Substitutions in a minibinder against a DUF4142 domain-containing protein

The target is a DUF4142 domain-containing protein from Azospirillum.

Target sequence: MEQQMTTGIAGSSAGVAGSEMSGSGMAAQDRNARMAPVASAADFVNRAAQSDLFEIASSRMAVDRSTSEPVRQFARHMIMDHTTTSELVKTQARASGLEPPAQPDLDQQQKLTQLQGLRGAAFDRTYVNQQVMAHREAVDLYQTVASSTDPDLQPYRSLAQQTLPKLQQHLSDIQAIAASAPMASAR

Starting binder sequence: SIKEELKKLLKFLIKLFIYLNEKMDKIMDDDDDDDDEDEKFEKYKSQYKISKQMIEIVSDKIKQ

Backbone model:
Amino acid sequence: MEQQMTTGIAGSSAGVAGSEMSGSGMAAQDRNARMAPVASAADFVNRAAQSDLFEIASSRMAVDRSTSEPVRQFARHMIMDHTTTSELVKTQARASGLEPPAQPDLDQQQKLTQLQGLRGAAFDRTYVNQQVMAHREAVDLYQTVASSTDPDLQPYRSLAQQTLPKLQQHLSDIQAIAASAPMASAR
Amino acid sequence: SIKEELKKLLKFLIKLFIYLNEKMDKIMDDDDDDDDEDEKFEKYKSQYKISKQMIEIVSDKIKQ
């Protein structure tokens, strides 16, 4: 029974999804943290910057690999819009003495690795599902900050208010792609 | 003060940066076979890159 060295490669199946299992257990913690209430300005900056890093990296893969024009067009928008948002977040964060992270979180890194191993329709299906989830999280994050009365978050309120409609449009667009493609049958 | 004026300039640059992003997005959405649209897109993209650089410069100056 003993497993392997337990700490070997924690590929997703290594670990178990419920404990140190694979990166899946740690990835689930990251997903839950991204849905948690915003604890501070630093928390918002980290989550917003990491969202942008994920969107840009995953969408660069989609532009390069997807054979679906709707997916490629969506991905080009993601690269442009999230580059814009990333600059706004960085500018406000640095004005407040915060430095945004340079790397996505563990769950996001696993999602990028998953995409790297896929081609064709499987790539498109996975990318679209990841985009729906990521944009639901981003809309929630930005809506929370846009309406927050927390003084710590006040410097970010205007940025969030300006960005939120774009994120809502992104979510609507990717949901339409998901609904209109054969991959819509794979929840 | 100079710092207050730089903050006003920064707000303007951010609005311009967002506006240029929206213009490029609109062209990407609807016009895929028009040479005039391609030329317009590249002009906006150049202005977008410049406005990004200016945002960075002004932000640094405000910290000083």

All complexes described here are computed models, and the binding outcomes drawn from them are predictions rather than measurements.

The first mutant carries the binder substitutions M28Q and K52M, under which predicted affinity falls steeply. In the starting design, M28 on the binder's first helix lies against target R76, H77 and M80 and makes a backbone hydrogen bond with target Q73. K52, on the second helix, forms a salt bridge with target E87. The mutant has no reliable modeled placement. Glutamine makes a packing side chain polar and methionine removes a charge, so either could be responsible. The starting design is retained.

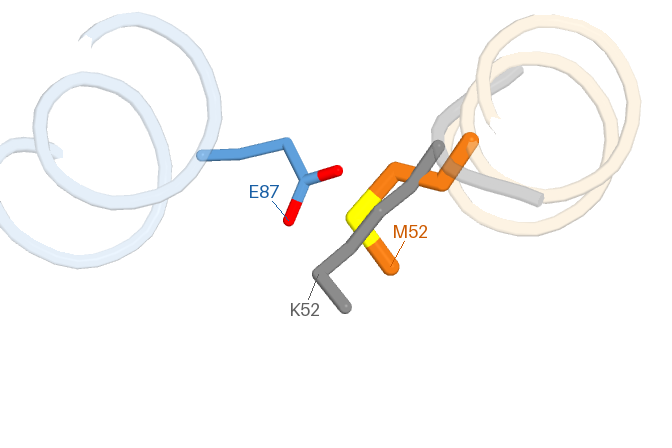
K52M is shown near target E87 on the earlier design's pose, with the old side chain in gray, the new one in orange and target residues in blue. In every panel, a dashed line is a polar contact in that particular model; some don't hold up in repeat predictions, and the text doesn't count them.

If Y48E is made, binding is predicted to be much poorer. Y48, on the binder's second helix, rests against target M80 and hydrogen bonds to both the backbone and side chain of target T84. With glutamate, no convincing complex emerges. A shorter, charged side chain probably cannot reproduce the reach and hydrogen bonding of tyrosine, and the substitution is dropped.

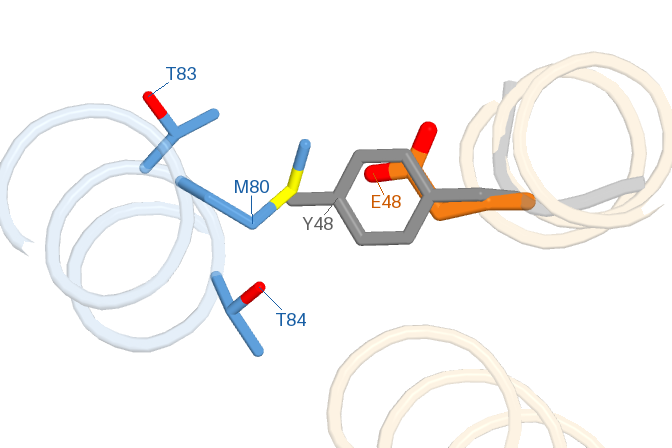
Y48E is laid onto the earlier design's pose beside target M80, T83 and T84.

E56D can be thought of as a large upgrade to predicted binding. Binder E56, on the second helix, sits close to the like charge of target E87, and so does the aspartate that replaces it. The contacts therefore do not explain the gain, although a side chain shorter by one methylene group might hold its charge in a more tolerable position. This mutant becomes the best design so far.

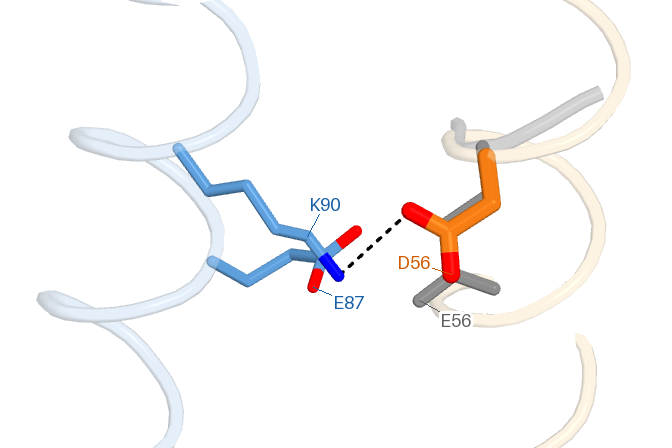
E56D is shown with target E87 and K90.

If we introduce Q53V and S59D into that design, we expect much looser binding. Both lie on the binder's second helix, where Q53 has no consistent target partner and S59 only grazes target T91. The mutant cannot be placed with confidence, and such sparse contacts say little about why. Valine favors helices less than glutamine does, and aspartate brings a charge to the edge of the interface, but their effects cannot be separated here. Neither is kept.

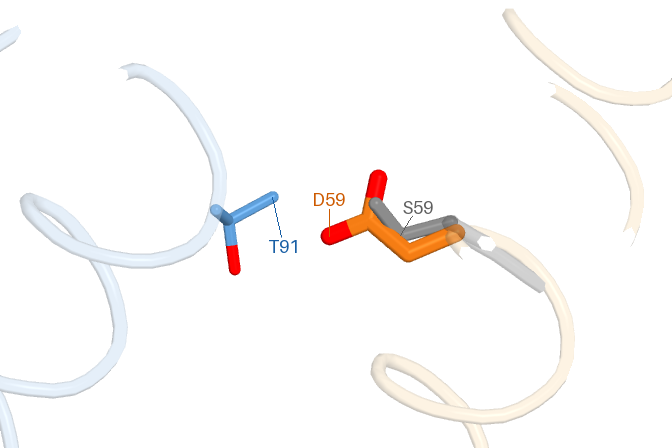
S59D is laid onto the earlier design's pose next to target T91.

Under Y48F, the modeled affinity of the binder moves sharply downward. In the best design so far, Y48 hydrogen bonds to the backbone and side chain of target T84. Phenylalanine preserves the ring and removes only the hydroxyl, yet no dependable bound arrangement remains. This suggests that the hydroxyl's hydrogen bonding matters and that an aromatic ring alone is insufficient. Tyrosine stays.

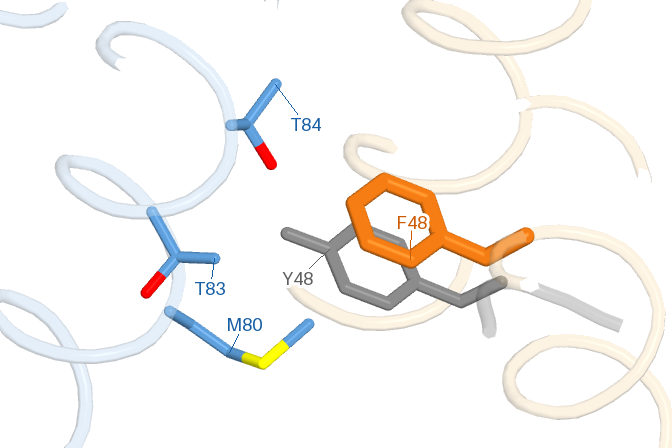
Y48F is shown with target M80, T83 and T84.

If D25Y and I55K are made together, binding is expected to be far poorer. D25, on the binder's first helix, lies against target H77, hydrogen bonds to it and forms a salt bridge with target K166, despite the nearby negative charge of target D81. I55, on the second helix, leans on target T91. The mutant's position on the target is uncertain. Tyrosine puts a bulky neutral ring into a compact polar network, while lysine puts a charge at a packing site, and either change could account for the loss. Both are discarded.

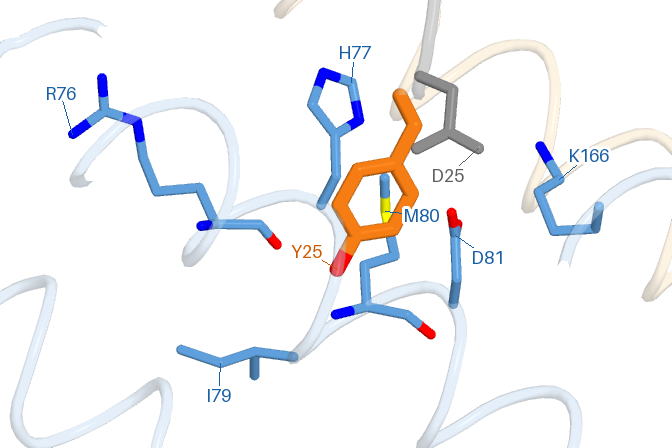
D25Y is laid onto the earlier design's pose among target residues including H77, D81 and K166.

The pair N21K and D56H amounts to a large downgrade to predicted binding. N21, on the binder's first helix, hydrogen bonds to target D81 and T84, while binder D56 lies near target E87. Lysine might seem a good partner for D81, and histidine should ease repulsion from E87, but the mutant yields no credible complex. One reading is that the short asparagine amide fits its partners in a way that a long lysine cannot, though the change at position 56 may contribute as much. The E56D design remains the best so far.

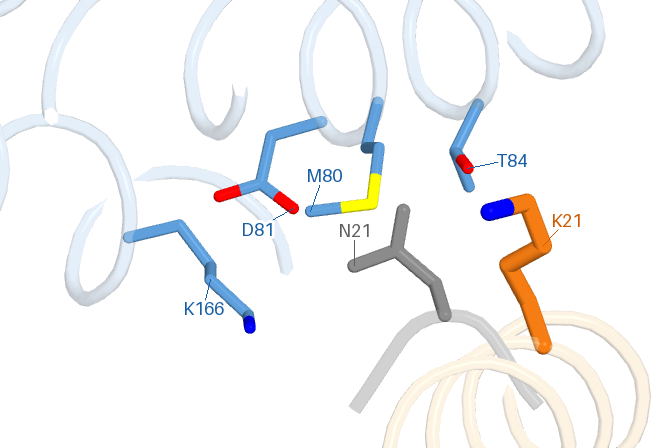
N21K is shown with target M80, D81, T84 and K166.

If we introduce L10Y and M24L, what we see is much looser predicted binding. On the binder's first helix, L10 rests on target T91 and M24 on target M80. Tyrosine is larger than leucine, and leucine is branched where methionine is slender and flexible, so either substitution could disturb the fit. The mutant has no well-defined pose from which to judge, and it is set aside.

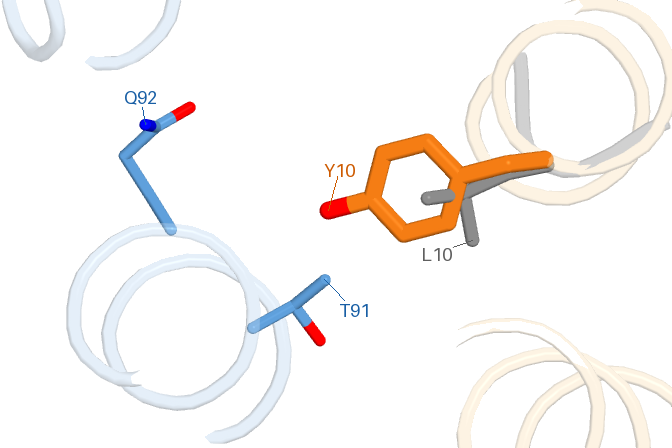
L10Y is laid onto the earlier design's pose beside target T91 and Q92.

Under K52E, computed affinity drops a long way. Binder K52 lies along target E87 and pairs with its negative charge, whereas the mutant finds no reliable placement. The reversal would turn attraction into repulsion. Together with the earlier mutant containing K52M, this suggests that the position needs its positive charge, and lysine is retained.

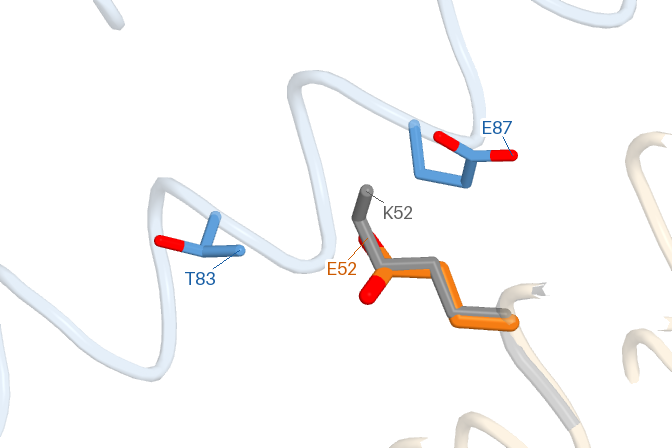
K52E is laid onto the earlier design's pose near target T83 and E87.

If L10Y is made alone, binding is predicted to be much poorer. Leucine's contact with target T91 gives way to an uncertain complex, perhaps because the larger, rigid ring does not fit there or disturbs the packing of the binder's own helices. L10Y is thus sufficient for a large loss, and its earlier pairing with M24L tells us little about position 24. The binder keeps L10.

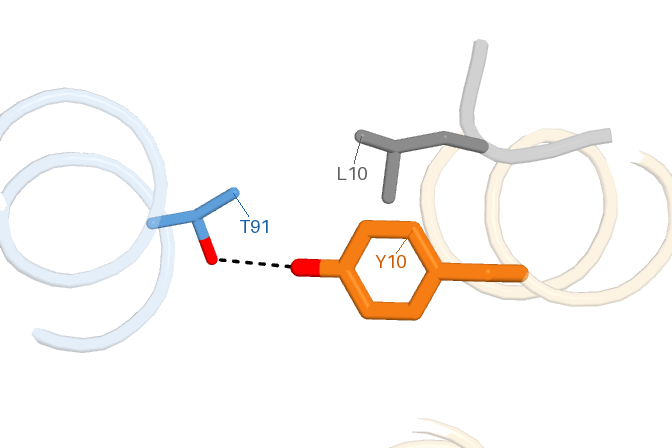
L10Y is shown next to target T91.

Think of Y48I as a severe downgrade to modeled binding. Isoleucine is hydrophobic, but its side chain cannot make tyrosine's hydrogen bonds to target T84, and the mutant has no trustworthy pose. Glutamate, phenylalanine and isoleucine all lack a hydroxyl held at the end of a ring, which is the simplest inference covering all three losses. Y48 is again retained.

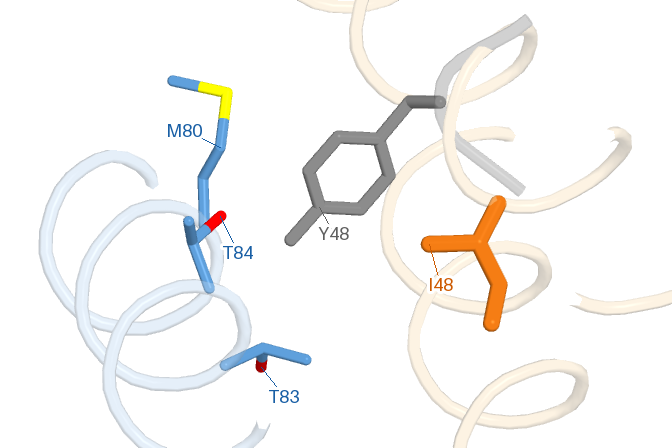
Y48I is shown with target M80, T83 and T84.

If we introduce K49D and K63N, we expect tighter binding. Both are on the binder's second helix. Position 49 makes no lasting target contact as either lysine or aspartate. Near the C terminus, K63 hydrogen bonds to the backbone of target R94, whereas N63 only brushes target R94 and A95. Elsewhere, binder K52 gains packing against target T83, and binder I55 against target E87. The helix may settle slightly differently, but the local contacts do not explain the gain, and neither substitution can be credited alone. Both join E56D in the best design so far.

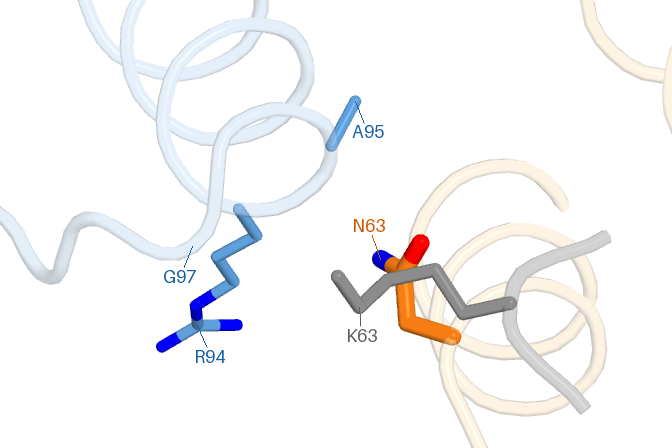
K63N is shown with target R94, A95 and G97.

Under S59D, the predicted affinity of this updated binder falls sharply. Serine makes only glancing contact with target T91, and the aspartate mutant cannot be positioned reliably. S59D is therefore harmful in this background without Q53V. So light a contact does not explain the loss, though a carboxylate may be costly to shield from water beside a neutral threonine. Serine is kept.

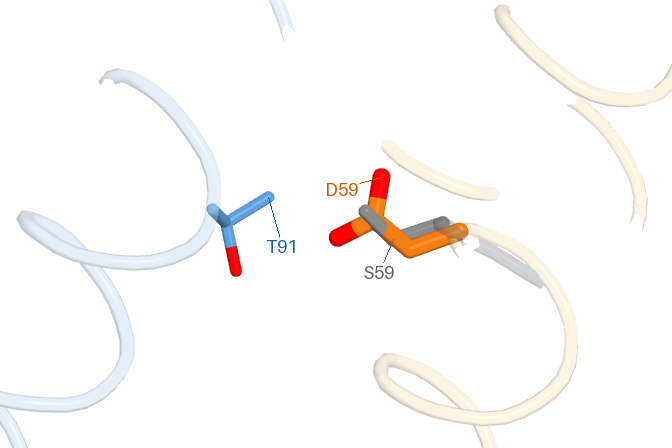
S59D is shown on the earlier design's pose with target T91.

If M28Q and F41S are made, binding is expected to be far poorer. Binder M28 lies across target R76, H77 and M80, while F41, on the binder's second helix, just reaches target M80. No convincing complex is found for the mutant. Both substitutions remove hydrophobic surface near M80, and losing the phenylalanine might also loosen the binder's fold. M28Q again accompanies a large loss, but again with a partner, so its own effect is unresolved. Neither substitution is carried forward.

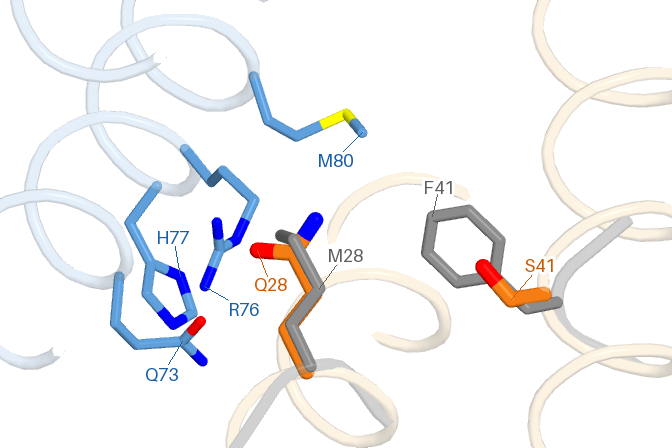
M28Q and F41S are laid onto the earlier design's pose near target Q73, R76, H77 and M80.

I14L with S59D can be regarded as a large downgrade to predicted binding. Before the change, I14 on the binder's first helix sits against target L88, and binder S59 skims target T91. In the mutant, L14 instead meets target V63 and I79. D59 lies against target Q73, forms a salt bridge with target R76 and hydrogen bonds to target H77, close to the like charge of target E69. Binder I55 loses its packing with target E87, and binder K52 is no longer near target K90. These changes indicate a different placement of the whole binder, so the new salt bridge is not an addition to the old interface. Since S59D alone causes a large predicted loss, the effect of I14L is unknown. The mutant is not kept.

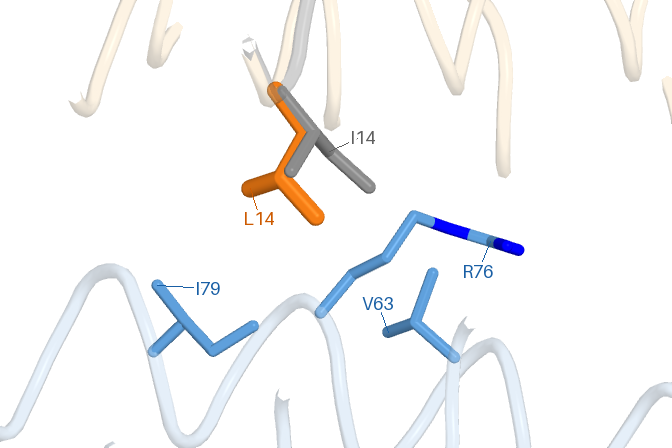
I14L is shown with target V63, R76 and I79, with the old binder laid onto the new pose.

The best design overall carries K49D, E56D and K63N. It is predicted to bind far better than the starting design, and its interface is modeled with confidence.

Final binder sequence: SIKEELKKLLKFLIKLFIYLNEKMDKIMDDDDDDDDEDEKFEKYKSQYDISKQMIDIVSDKINQ

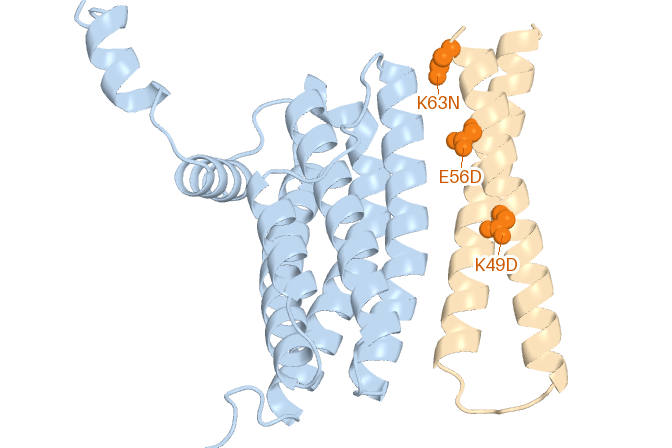
The final complex is shown with the target in pale blue, the binder in pale orange and the side chains of K49D, E56D and K63N as orange spheres.

The predictions favor a binder that covers the helical target surface from Q73 to T91 and also reaches target K166. On the binder's first helix, hydrophobic side chains supply the packing: L10 against target T91, I14 and I18 against L88, F17 against T84 and E87, and M24 and M28 around M80. Among them sit polar residues, with the amide of binder N21 bonded to target D81 and T84, binder E22 and D25 paired with target K166, and binder D25 and D29 bonded to target H77. Of these positions, only L10 is tested alone, so support for the others comes from modeled contacts and, in some cases, double mutants.

The clearest preferences lie on the binder's second helix. The predictions favor tyrosine at 48 to hydrogen bond with target T84, lysine at 52 to pair with target E87, and a small neutral serine at 59, with I55 adding hydrophobic packing. At 56 they favor aspartate over glutamate, and in the final model this aspartate forms a salt bridge with target K90 while remaining near E87. D49 and N63 are favored as a pair, although they have little contact with the target. The changes to avoid, according to the predictions, are removing the tyrosine or just its hydroxyl at 48, reversing the charge at 52, enlarging L10 to tyrosine and placing aspartate at 59.